# Editing a minibinder against a Caudoviricetes DUF3168 protein

The target is a DUF3168 domain-containing protein from Caudoviricetes, possibly a single domain of it.

Target sequence: MATILESIGDYLVTNSQGTLGTSIFLGTLPESPDACVAVYENSGSSPAFTMGAGGIRIDYPMIQIICRAGREDYPTARDKADTIRILLASVLETTVSGVHIMRIEPMGSVNQLGVDPKYRPLISVNFRCLVRM

Starting minibinder: SETPQDKARQKELELATQNAGSPEEYKAALERLIAFATEMIEKNKALYKQSGYQDADDRWAVYVYQDVRSVAQEELAKVEAKIAQ

Co-folded model of the target and the binder:
């Protein structure tokens, strides 16, 4: 069973946002390439809901996506963040890698996190998810 | 969007569905869960309206409980089919 993190990564790949392990990274933000997307799972807002002896689960994970671009290239990082925000906000009742994603909702606006030591801009966008496992 | 009492009721209902010892007990537990989810949907719709449709947490709670109800309704249909056999 794929995790929600893996499912989001696969969805981004399917929608031409990059390649896992090359420009899309799960749970990490590597030294290179300069321009990349990192996907993080944060603690959900509440425990999973379970139903029945078979353990049908409804889960509420929170996801943070960080878009980085090359040195001082804020417009590229911002455009990527805006694109991903719109893309994930459109997810309704979609099964990705065996994960049933009922809805994804952006939480607030895209956030500038500043630049890293190499002056690469970092833009954050956060989501809450409603998932059936 | 949820009180401590709401959370306690939710947990009780969750356990009732997990611990049902017969199809009839499971059906009854699902009906109680559907009623609770419906109550929570209406509560959070009202709170969202009271906020001038500005409180995204109330809106999100509506989505959460709509999904709980939908899953419970799917399960109810299955158990009713089993009972009818």

Every structure and binding effect described here is computed rather than measured.

## The binder's N-terminus

The first variant is E2M, in a binder loop where E2 makes no lasting contact with the target. Predicted affinity is about the same. M2 stays clear of the target too, and although the binder's E75 picks up a contact with target M51, the starting design remains the reference.

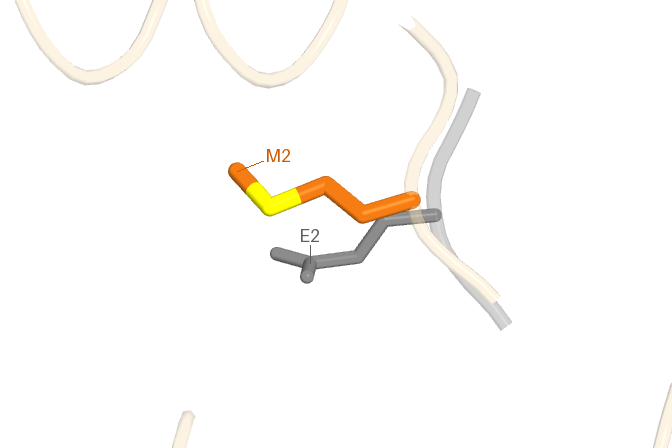
E2M, with no target residue near enough to draw; close-ups show old side chains in gray, new ones in orange and target residues in blue. Throughout, dashed lines are the polar contacts of just the one model drawn; the text follows the consensus of the predictions, so the two can differ.

## Helices 2 and 3 at the target's M51 loop and R132

Y26F/L30F/Y63R changes three contacting residues. Binder Y26 and L30, in helix 2, rest against target G52 and M51 respectively, while Y63, in helix 3, lies on target R103. The set is predicted to be tolerated, with no gain to carry forward. F26 moves to target A53, F30 keeps M51, and R63 still leans on R103 despite their shared positive charge.

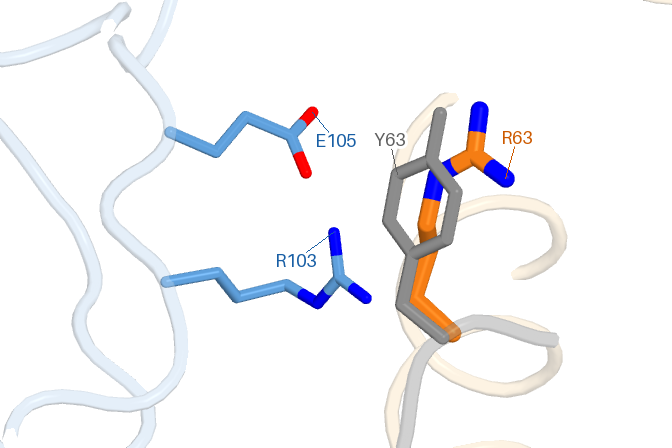
Y63R beside target R103 and E105.

L30F alone enlarges the helix 2 leucine that touches target M51. Computed binding holds steady, and the reference stays. The ring covers both M51 and G52, but the binder's E14 and Q18 each lose a hydrogen bond to target T50, so gains and losses may cancel.

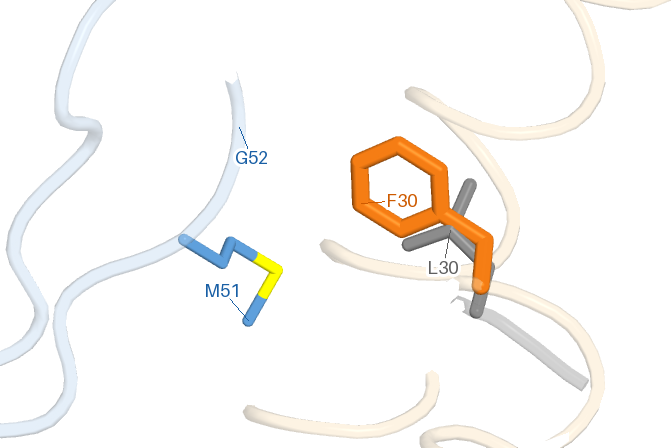
L30F with target M51 and G52.

S70R replaces a helix 3 serine that only grazes target R132. Predicted affinity increases, and this variant becomes the reference. R70 forms a salt bridge with target E93, an acid the short serine does not reach. That pairing probably outweighs the cost of bringing a positive charge near R132.

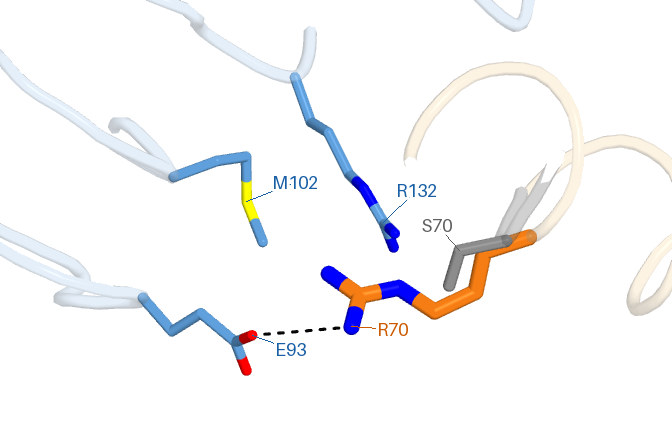
S70R with target E93, M102 and R132.

## Helix 1 and the N-terminal end

Binder E14, in helix 1, lies against target F49 and T50 and forms hydrogen bonds to T50, including its backbone. With E14Q, computed binding goes down. Q14 keeps F49 but lets go of T50. A charged carboxylate is generally a stronger hydrogen-bond acceptor than an amide, which may matter in this pose.

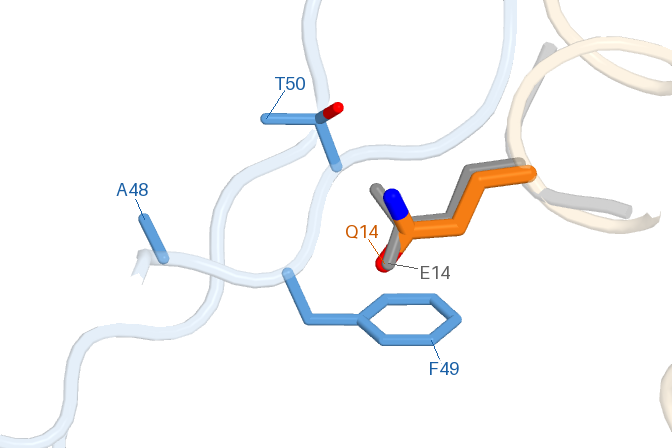
E14Q beside target A48, F49 and T50.

E2M returns, now on the reference carrying R70, where E2 is still away from the target. This time predicted affinity is lower. M2 again finds no partner, and the contacts do not explain the difference.

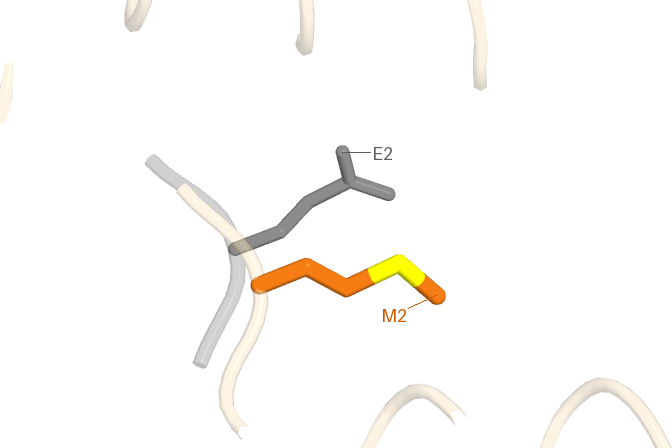
E2M, with no target residue within drawing range.

P4S/K11H/A28E edits two binder residues in helix 1 and one in helix 2, none in steady contact with the target. The combination is predicted to be damaging. The replacements make no lasting contacts either, so the interface offers no explanation.

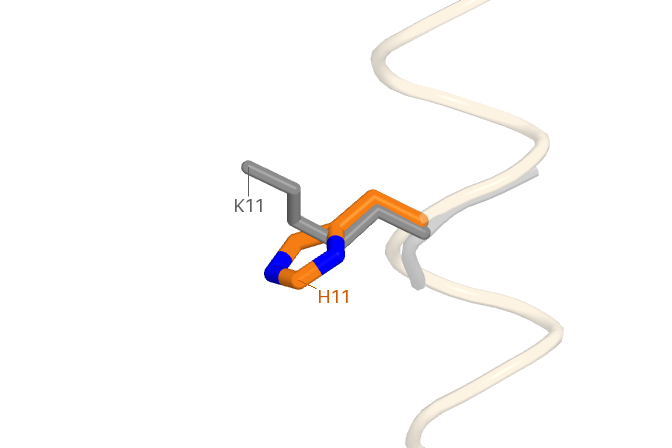
K11H, with no target residue close enough to show.

## Helix 3 against the target's strands

R59K/W60L/Y63I alters a cluster on helix 3. Binder R59 pairs with target E105, Y63 lies on R103, and W60 spreads across R103, E105, R128, C129 and L130. Predicted affinity decreases sharply.

K59 preserves the salt bridge and I63 touches R103 and E105, but L60 reaches only target M107 and R128. The backbone hydrogen bond from binder A56 to R128 also disappears. Losing the broad tryptophan ring is a plausible cause, though the edits are not tested separately.

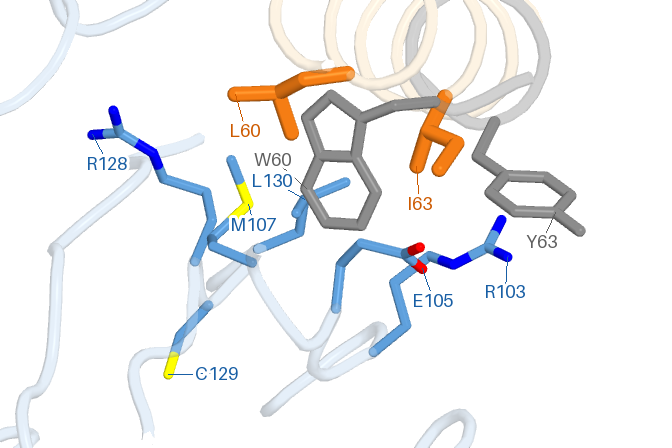
W60L and Y63I with target R103, E105, M107, R128, C129 and L130.

## Positions 7 and 11 of helix 1

K7Q removes a positive charge from a binder position with no stable target contact. Computed binding goes down. Q7 gains no partner, while binder E14 loses its hydrogen bond to the backbone of target T50, so any effect is presumably indirect.

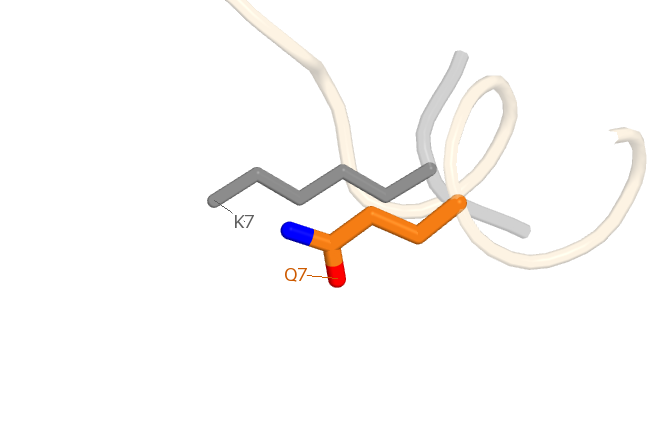
K7Q, with no target residue near enough to draw.

One helical turn along, K11H changes another lysine that stays off the target. Predicted affinity is much lower. H11 makes no steady contact, but binder E14 loses its hydrogen bonds to target T50, and binder E75 leaves target M51. A looser hold on that loop may contribute, although the contacts do not show how histidine would cause it.

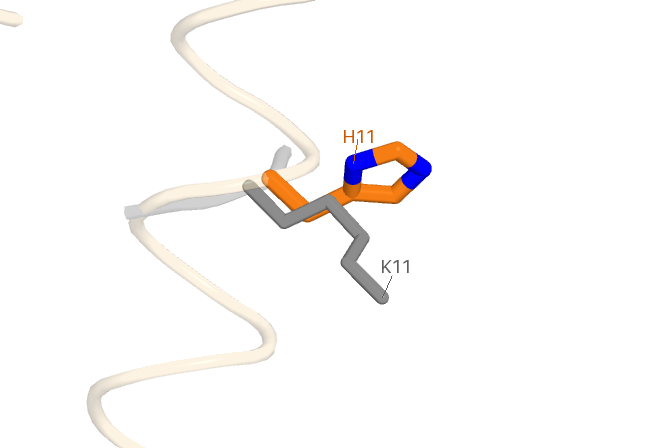
K11H, with no target residue in drawing range.

## Around target R128

Binder D57, in helix 3, forms a salt bridge with target R128, and D57K reverses its charge. The edit is predicted to be severely damaging. K57 finds no lasting partner, and the neighboring A56 loses its backbone hydrogen bond to R128. The acid probably holds the arginine where both interactions can form, whereas lysine would repel it.

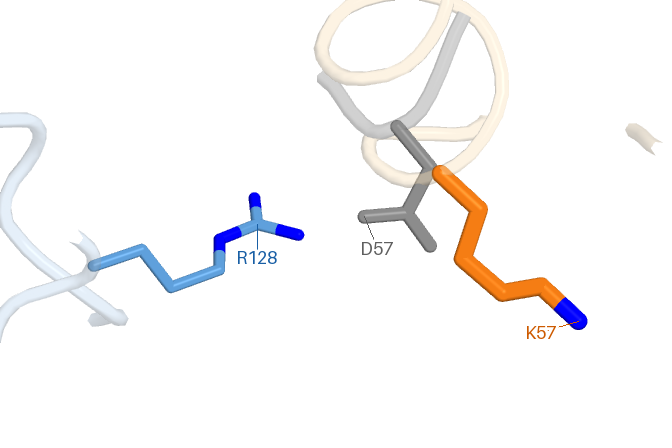
D57K and target R128.

## The start of helix 1

P4S, now on its own, replaces a binder proline that has no regular contact with the target. Predicted affinity decreases. S4 also stays off the target, while binder E14 loses its bond to the target's T50 backbone and E75 slips off target M51. Proline may help set the start of the helix, but no direct contact accounts for the result.

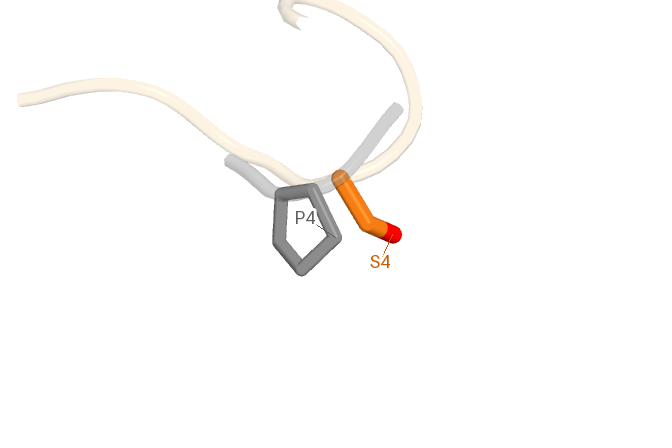
P4S, with no target residue close enough to draw.

## Along helix 3

In V68I/R70L/V71L, binder V68 starts against target F49, R70 is paired with target E93, and V71 touches target M51, I58 and R132. Computed binding is essentially unchanged, so the reference is kept. L70 gives up the salt bridge and only brushes R132, I68 stays on F49, and L71 adds target I56 to the valine's contacts. The extra hydrophobic packing may offset the lost charge pair.

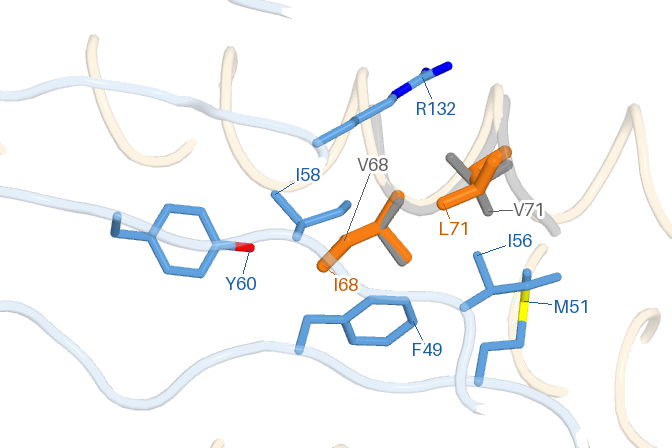
V71L and V68I with target F49, M51, I56, I58, Y60 and R132.

D57W puts a large aromatic side chain in place of the binder aspartate paired with target R128. Predicted affinity is far lower. W57 does lie against the arginine, but the salt bridge and binder A56's backbone hydrogen bond are both gone. Together with D57K, this suggests that the position needs its negative charge and that surface contact is a poor substitute.

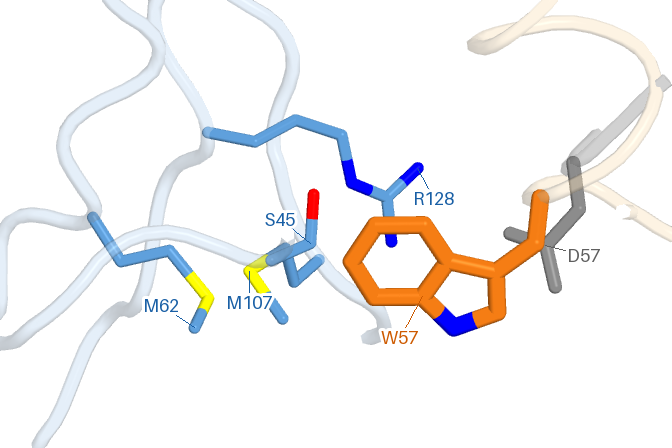
D57W with target S45, M62, M107 and R128.

## Both sides of the interface

E14Q/Y63F/A72G spans helices 1 and 3. Binder E14 holds target F49 and T50, Y63 rests on target R103, and A72 sits at the fringe of target M51. Computed binding goes down steeply.

The contacts change little and do not explain the drop. F63 stays on R103, G72 still skims M51, and Q14 here keeps the hydrogen bonds to T50, so glutamine can make them after all. Glycine may destabilize helix 3, but its effect is not isolated.

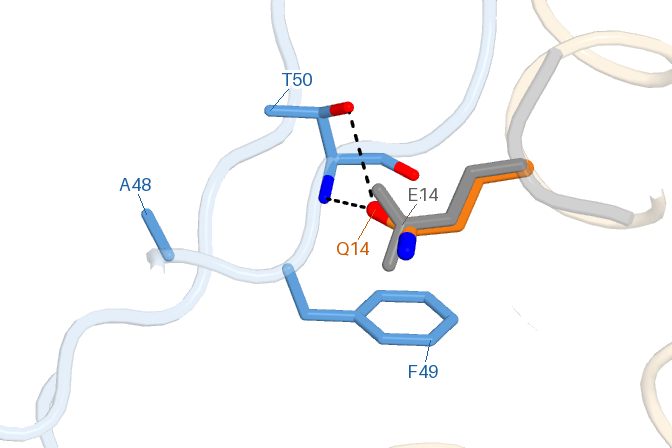
E14Q with target A48, F49 and T50.

A56Y/W60Y/D67W makes three aromatic substitutions along helix 3. In the reference, binder A56 bonds to target R128 through its backbone and W60 covers the strands around R103 and R128. Binder D67 touches target I58 and L130 and pairs with R132. Predicted affinity decreases greatly, and the model cannot place the binder with confidence. Crowding, a smaller ring at 60 and the loss of an acid could all contribute, but there are no reliable contacts to judge by.

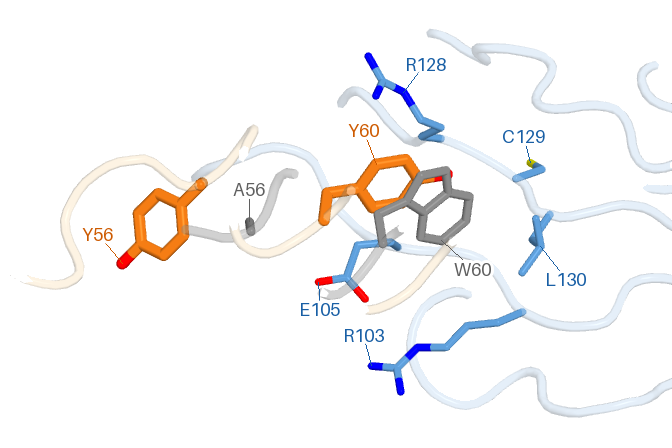
W60Y and A56Y with target R103, E105, R128, C129 and L130.

Next comes K11H/E14Q/Y63L. Binder K11 is off the target, E14 holds target F49 and T50, and Y63 lies on target R103. Predicted affinity is much higher, and all three edits enter the reference.

The pose shifts. H11 now meets target P47, while Q14 lies against target I56 and I58 and forms a hydrogen bond to the I58 backbone. Binder Q10 gains packing and a hydrogen bond with target Y60, and binder T17 trades target M51 and G52 for the backbone of I56. L63 remains on R103.

K11H and E14Q are each predicted to be damaging alone, and Y63L is never tried alone, so the credit belongs to the combination. It seems to allow an arrangement in which helix 1 engages the edge of a target strand. Glutamine suits such an edge because its amide can both donate and accept hydrogen bonds.

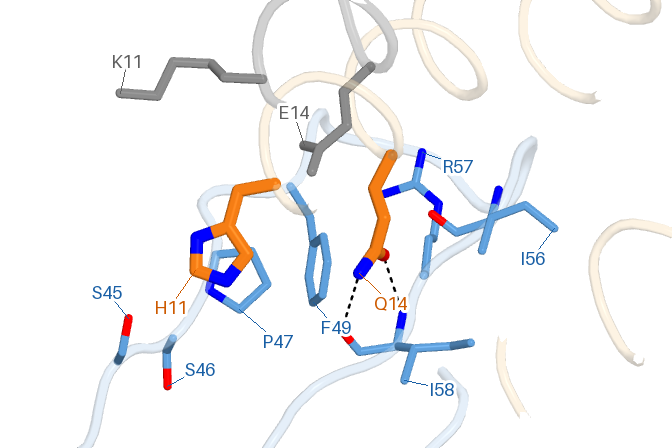
E14Q and K11H with target S45, S46, P47, F49, I56, R57 and I58.

Q10E/L30Y/V64D changes one residue in each helix of this reference. Binder Q10 packs and hydrogen-bonds with target Y60, L30 touches target I56, and V64 sits against target Y60 and L130. The set is predicted to be highly damaging, and no dependable pose emerges. Burying an aspartate against that largely nonpolar patch would be costly, but the other two edits may share responsibility.

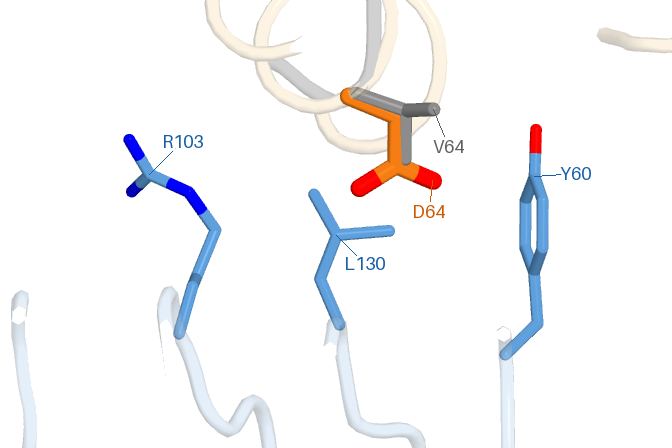
V64D, laid onto the reference's pose, with target Y60, R103 and L130.

## The complete interface

The best design overall carries K11H/E14Q/Y63L/S70R. Its predicted affinity is far higher than that of the start, and its interface is modelled with confidence.

Final sequence: SETPQDKARQHELQLATQNAGSPEEYKAALERLIAFATEMIEKNKALYKQSGYQDADDRWAVLVYQDVRRVAQEELAKVEAKIAQ

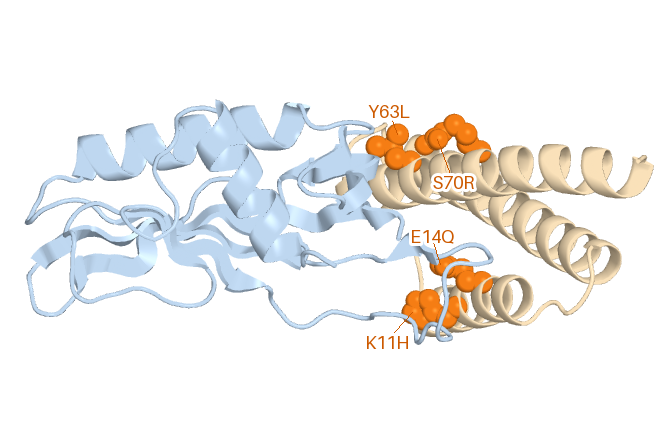
The final complex, with the target in pale blue, the binder in pale orange and the side chains that differ from the start as orange spheres.

On helix 3, the predictions favor charges that complement the target's. The clearest case is binder D57 against target R128. Binder R70 pairs with target E93 and R59 with E105, while the binder's D67 meets target R103 and its E74 and E75 meet R132, though only positions 57 and 70 are tested singly.

Among these charges, the predictions favor keeping the broad ring of binder W60 over the target's strands. Nonpolar side chains fill out the interface, with binder L63 on target R103, V64 on Y60 and L130, V68 and V71 on I58, and L30 and L33 on I56.

On helix 1, the favored side chains are neutral and polar. Binder Q10 bonds to target Y60, and Q14, T17 and Q18 bond to the target's backbone at I58, I56 and T50, with H11 resting on P47. H11 and Q14 are favored only as a set with L63.

The predictions argue against lysine or tryptophan at binder position 57. Less certainly, since these edits come in groups, they disfavor shrinking W60, adding bulk at 56 and 67, and placing an acid at 64 or glycine at 72. Even residues away from the target call for care, as edits at binder positions 2, 4 and 7 can lower predicted affinity.